# Side chains of a minibinder against an Atopobiaceae amidase

The target is N-acetylmuramoyl-L-alanine amidase from Atopobiaceae.

Target sequence: MNVHYSTGRFGQSISKIVIHHNVGNLTTETIYSTWQTRAASAHYQVEANGTVGQLVLDSNTAWHAGNWTINTQSIGIEHADYKDGNGQWRMTEATINSGARLVAALCLQYSLGRPQWGVNVVGHNECVSTECPASLAVGGSQHDEYITKAQEWYDKLSKI

Starting minibinder: NLTSRQLRRMIRNLSRVVMQLQGALRRQYAEPASERRRRYIRRLNRDMTRVINRIVRLYAELERAEEEEARQQ

Every structure here is computed, and every effect on binding is a prediction that no experiment has tested.

## The two helices and the target's loops

In step 1, we make three binder mutations: Q22E and Y29H on helix 1, and V56E on helix 2. The modelled interaction gets much stronger, and this becomes our baseline, the running best on which we build.

V56 simply rests against target A39, whereas E56 hydrogen-bonds to that residue's backbone and lies along target R38, forming a salt bridge. E22 keeps glutamine's contacts with target S6 and F10. H29 gives up tyrosine's hydrogen bond to target Q12, while binder N45 gains one to target T69. The new charge pair is a plausible contributor, but we cannot divide the credit.

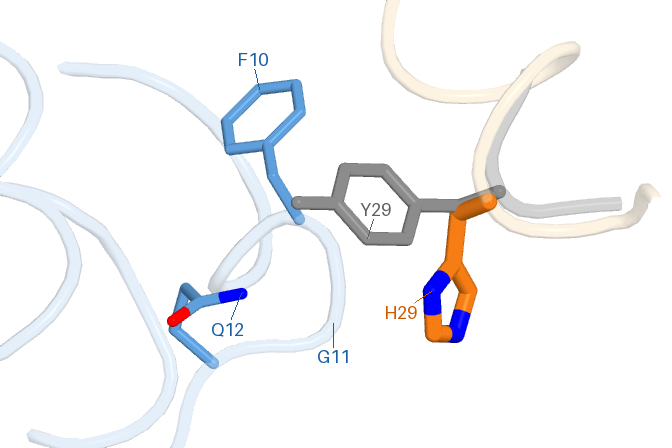
Y29H beside target F10, G11 and Q12, with the old side chain gray, the new one orange and target residues blue. Dashes in these pictures mark polar contacts in a single prediction; a bond that most other predictions lack is treated as absent in the text.

Step 2 is E22D, and the variant is predicted to bind far more weakly. E22 hydrogen-bonds to target S6 and leans on F10; with aspartate, the binder has no reliable placement. The charge is unchanged, so the shorter reach may be the problem.

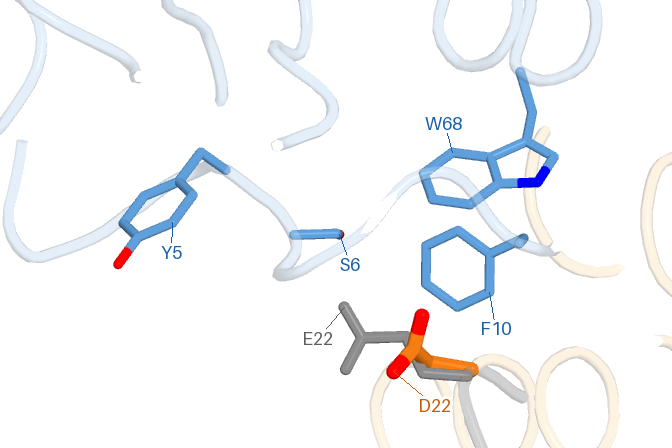
E22D laid onto the baseline pose, near target Y5, S6, F10 and W68.

Step 3 combines R26F, N45E and M48W, which are predicted to destabilize the complex greatly. F26 cannot make arginine's hydrogen bond to the target's T7 backbone. W48 reaches target W63 as well as W68, but binder positions 45, 49 and 52 lose their hold on W68. Perhaps the bulky indole crowds its neighbours.

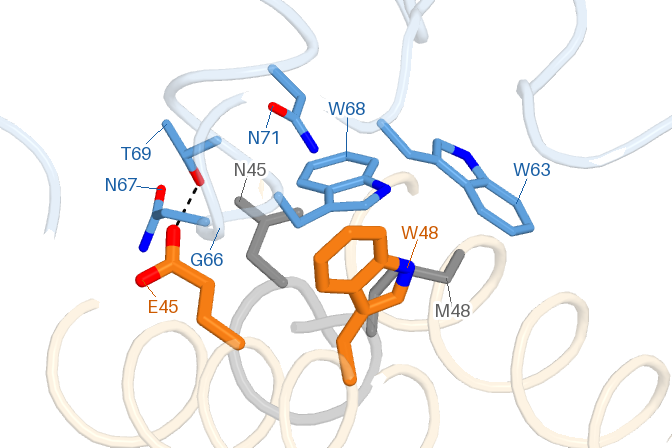
M48W and N45E around target W63, W68 and T69.

With L25Y, H29Y and Y59E in step 4, the modelled interaction gets much weaker. The new tyrosines add hydrogen bonds to target W68 and Q12. Near the end of helix 2, however, E59 loses the ring's contacts with target H4 and T37, and binder N45 and E56 lose hydrogen bonds too. Those losses may outweigh the additions.

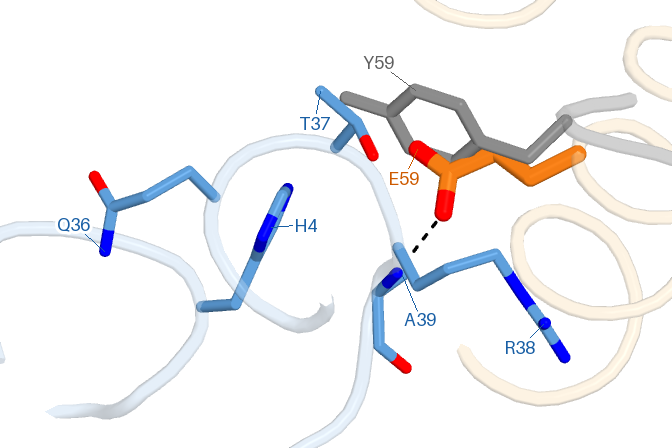
Y59E beside target H4, T37, R38 and A39.

Step 5, I52L, moves a methyl branch in the middle of helix 2 and is predicted to destabilize the complex severely. Both isomers touch target W63 and W68, although binder Y59 loses its hydrogen bond to target H4. The contacts hardly explain so large an effect; the precise fit against the tryptophans may matter.

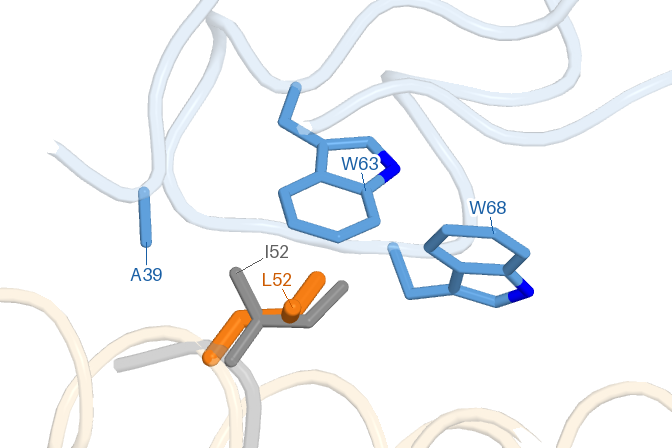
I52L next to target A39, W63 and W68.

In step 6 we try Y59D, and predicted binding is far weaker. Tyrosine spreads across target H4, T37, R38 and A39 and hydrogen-bonds to H4. The variant yields no trustworthy pose, but a short, charged side chain probably cannot cover that surface.

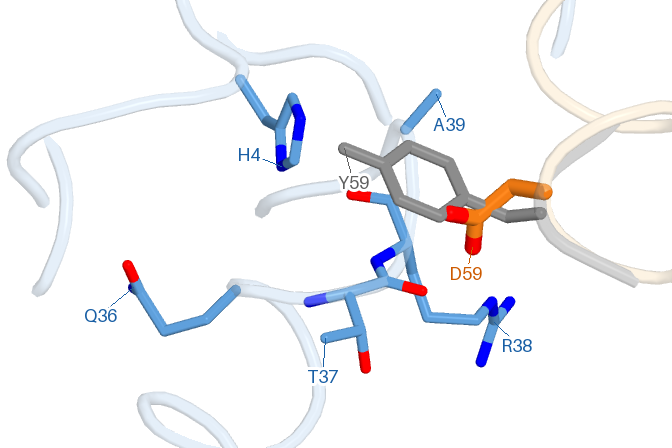
Y59D superimposed on the baseline pose, near target H4, T37, R38 and A39.

Step 7 brings E22Q, N45V and T49M, and the modelled interaction weakens sharply. In the baseline, N45 hydrogen-bonds to target W68 and T69, and binder T49 to the W68 backbone. Valine and methionine side chains cannot replace those bonds, a possible cause, though the new arrangement is too uncertain to inspect.

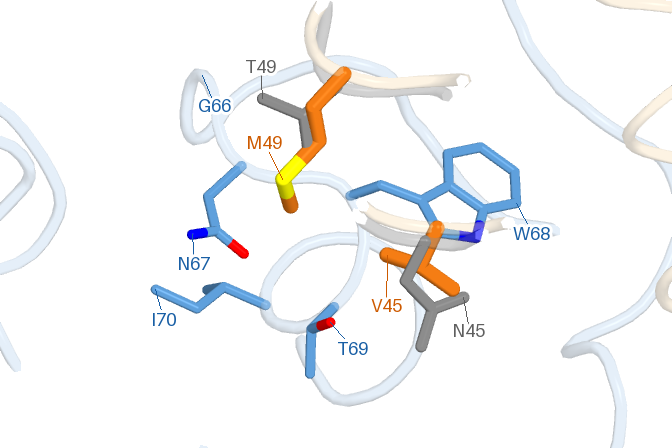
T49M and N45V laid onto the baseline pose, beside target N67, W68 and T69.

R26E, M48R and E56K make up step 8, which is predicted to bind much more weakly. No dependable pose emerges, so we reason from the old contacts. K56 would face the like charge of target R38, E26 cannot donate a hydrogen bond to the target's T7 backbone, and R48 puts a charge where methionine meets target W68.

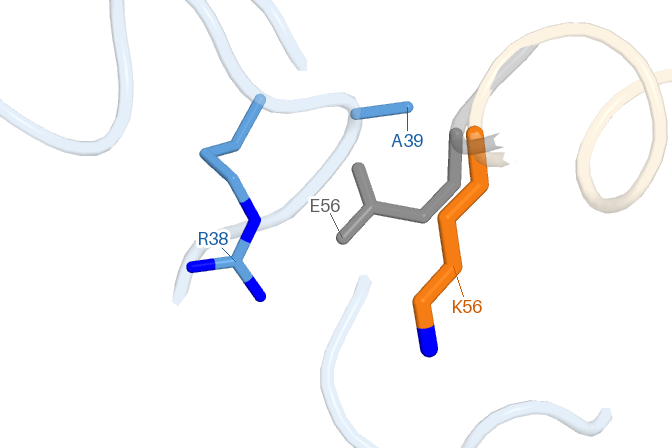
E56K overlaid on the baseline pose, with target R38 and A39.

Step 9 tests N45L alone, and it is predicted to destabilize the complex strongly. Again the binder's placement is uncertain. Leucine resembles asparagine in shape but lacks the amide that bonds to target W68 and T69, suggesting that this position needs polar contacts.

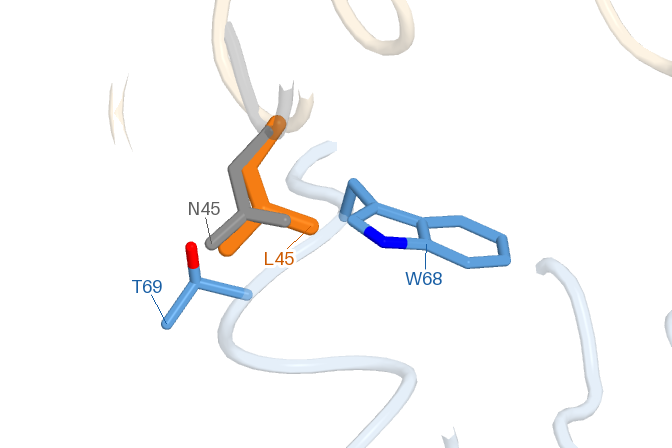
N45L placed on the baseline pose, beside target W68 and T69.

## Helix 1's margin and the patch around target R38

Step 10 is M19R, on helix 1, and the design is predicted to bind more tightly. Neither side chain makes lasting contact with the target, so the contacts offer no explanation. Arginine may simply suit a solvent-facing position better. We carry R19 forward in the baseline, alongside E22, H29 and E56.

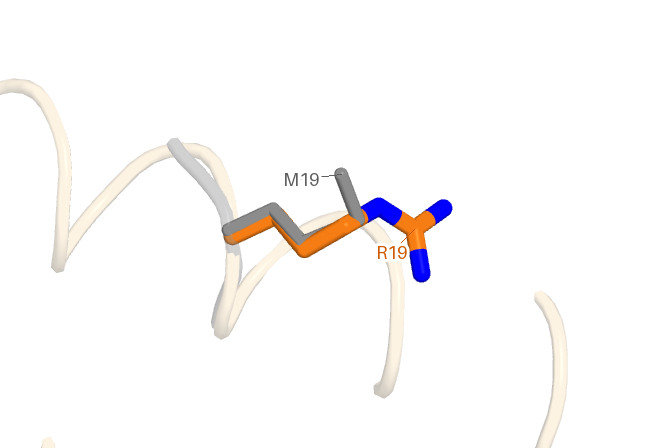
M19R on the binder, with no target residue close enough to be drawn.

For step 11 we take N45T, M48Q and E56R, and the modelled interaction gets weaker. T45 and Q48 still touch target W68, but asparagine's hydrogen bond is gone. R56 keeps the bond to the target's A39 backbone while forfeiting the salt bridge to R38. Either loss could contribute.

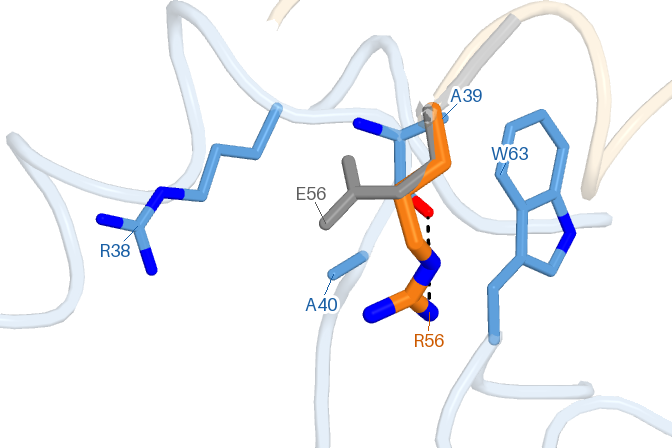
E56R near target R38, A39, A40 and W63.

Step 12 introduces L25S, M48Y and Y59Q, with much weaker predicted binding. L25 lies against target F10 and W68, whereas the small serine only grazes F10. Q59 preserves the hydrogen bond to target H4 but covers less of the patch, and Y48 stays against target W68. Lost packing on both helices is a likely part of the cost.

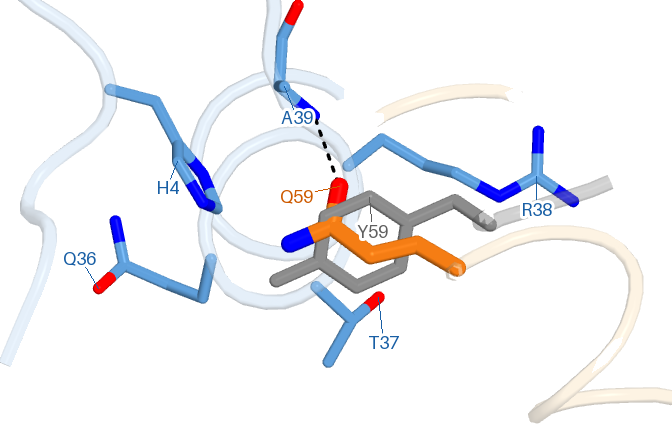
Y59Q with target H4, T37, R38 and A39.

Y59R, our step 13, is predicted to destabilize the complex. Arginine's long chain still reaches target H4 and R38, but loses T37, A39 and the hydrogen bond to H4. Binder E56 also loses its bond to the target backbone. The pattern suggests that tyrosine's broad ring and hydroxyl are hard to replace together.

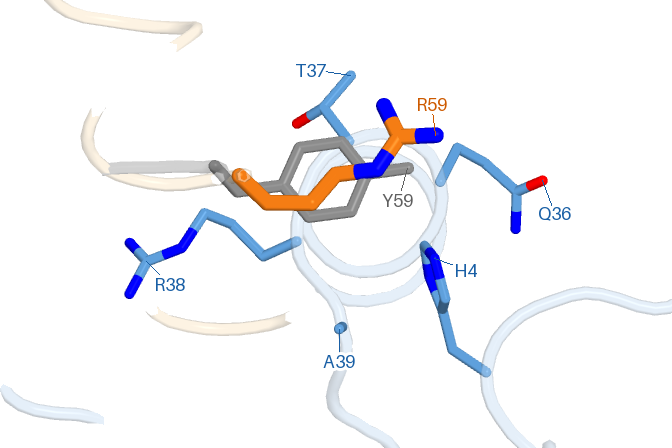
Y59R facing target H4, T37, R38 and A39.

## Around target F10, W63 and W68

In step 14, E22Y, R26M and M48L make the modelled interaction much weaker. The binder sits differently: Y22 meets target W63, W68 and N71 in place of S6 and F10, and position 48 shifts from target W68 to G66. M26 lacks the bond to the target's T7 backbone. The polar contacts of helix 1 may help set the binder's orientation.

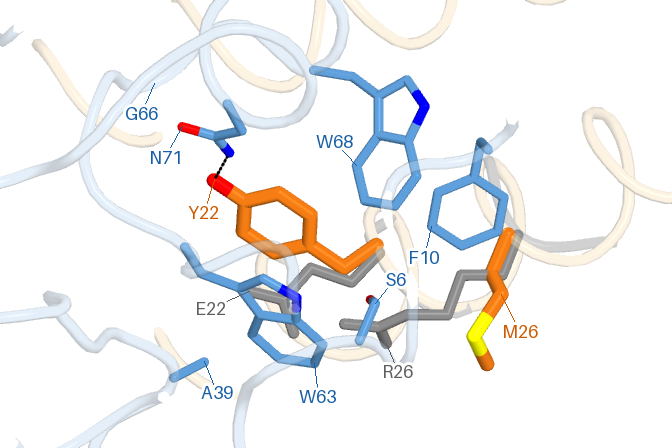
E22Y and R26M, with the old binder laid onto the new pose, near target S6, F10, W63, W68 and N71.

Step 15 is I52Y, predicted to bind far more weakly. Tyrosine keeps contact with target W63 and W68 and adds hydrogen bonds to N71 and the backbone of G66 and N67. Meanwhile, binder N45 loses its bond to target W68. Accommodating the ring may cost more than its new bonds return.

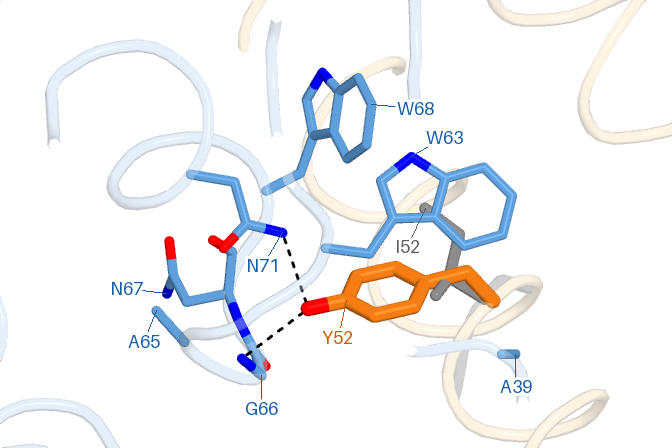
I52Y among target W63, G66, N67, W68 and N71.

Step 16, H29M, leaves predicted binding essentially unchanged. In the current baseline, H29 touches target F10 and G11 and hydrogen-bonds to the F10 backbone. Methionine keeps only the packing against F10, so the other contacts seem to matter little. We retain H29.

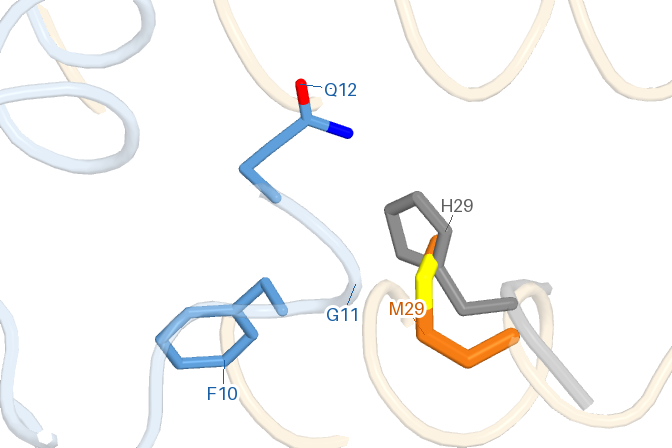
H29M alongside target F10, G11 and Q12.

Together, L25F, M48I and I52Q in step 17 are predicted to destabilize the complex greatly. F25 and I48 keep their aromatic partners, but Q52 loses target W68, and binder R26 and H29 lose their bonds to the target backbone. A polar amide probably suits the tryptophans poorly, although we cannot blame it alone.

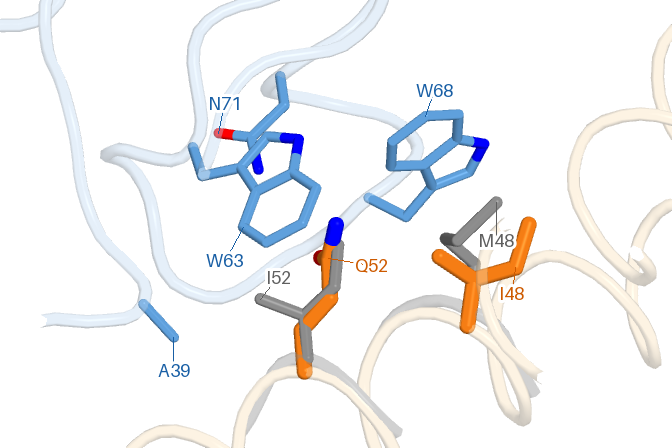
I52Q and M48I near target A39, W63, W68 and N71.

## Along helix 2, from target A39 to T69

With E56F in step 18, the modelled interaction gets weaker. The ring lies against target R38, A39 and A40, but can form neither glutamate's salt bridge nor its backbone hydrogen bond. Because this mutation comes alone, it is our clearest hint that those polar interactions are worth more here than hydrophobic coverage.

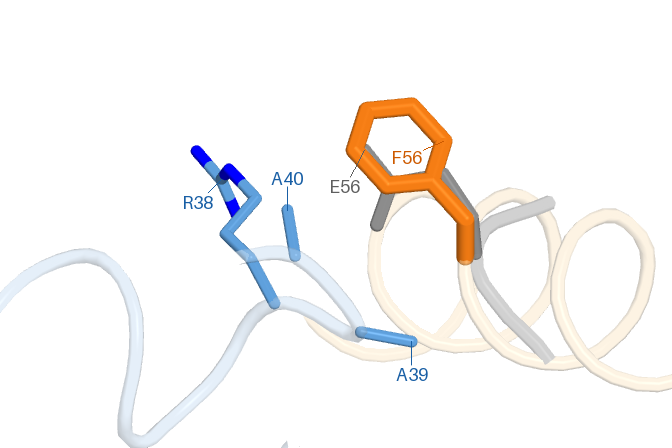
E56F against target R38, A39 and A40.

Step 19 combines L25I, N45D and E56I, and the variant is predicted to bind much more weakly. I25 keeps leucine's partners, and D45 hydrogen-bonds to target T69 as well as W68. I56 merely touches target A39. The missing salt bridge is the most visible suspect, though the other mutations may add to the cost.

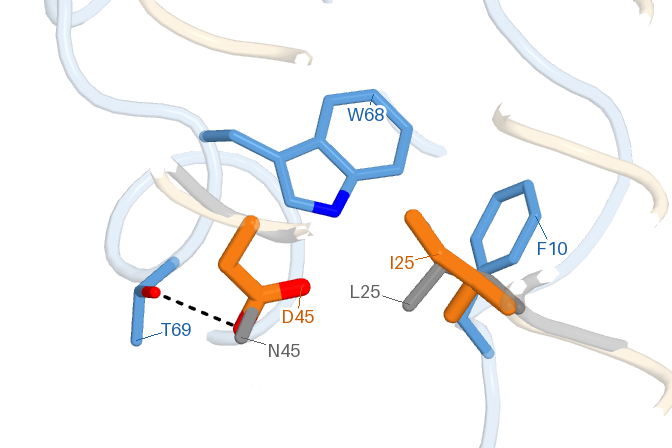
N45D and L25I beside target F10, W68 and T69.

## The whole interface

The best design overall is the baseline from step 10, carrying M19R, Q22E, Y29H and V56E. It is predicted to bind far more tightly than the start, and its interface is modelled with confidence.

Final sequence: NLTSRQLRRMIRNLSRVVRQLEGALRRQHAEPASERRRRYIRRLNRDMTRVINRIERLYAELERAEEEEARQQ

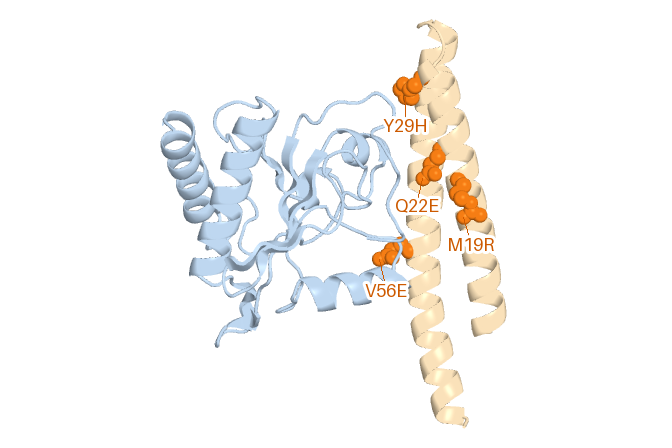
The whole final complex, with the target pale blue, the binder pale orange and side chains that differ from the start as orange spheres.

So what does this target want? Against its aromatic F10, W63 and W68, the predictions favor a hydrophobic binder surface of V18, L25, M48 and I52. Shape appears crucial at 52, where even leucine is costly; positions 25 and 48 change only in combinations, so their preferences are less certain.

Around that surface, the predictions favor polar side chains with suitable reach. Binder E22 and R26 bond to target S6 and T7, while binder N45, T49 and N53 bond to the target's G66 to W68 stretch. Farther along helix 2, they favor glutamate at 56 opposite target R38, and tyrosine at 59 spanning target H4 and T37 to A39. Binder position 29 accepts histidine or methionine, and arginine is preferred to methionine at 19 without a steady contact.

The models argue against shortening E22, making position 45 hydrophobic, reshaping I52, removing the negative charge at 56, or trading the ring of Y59 for a charged side chain. They also caution against adding hydrogen bonds at the expense of the existing fit.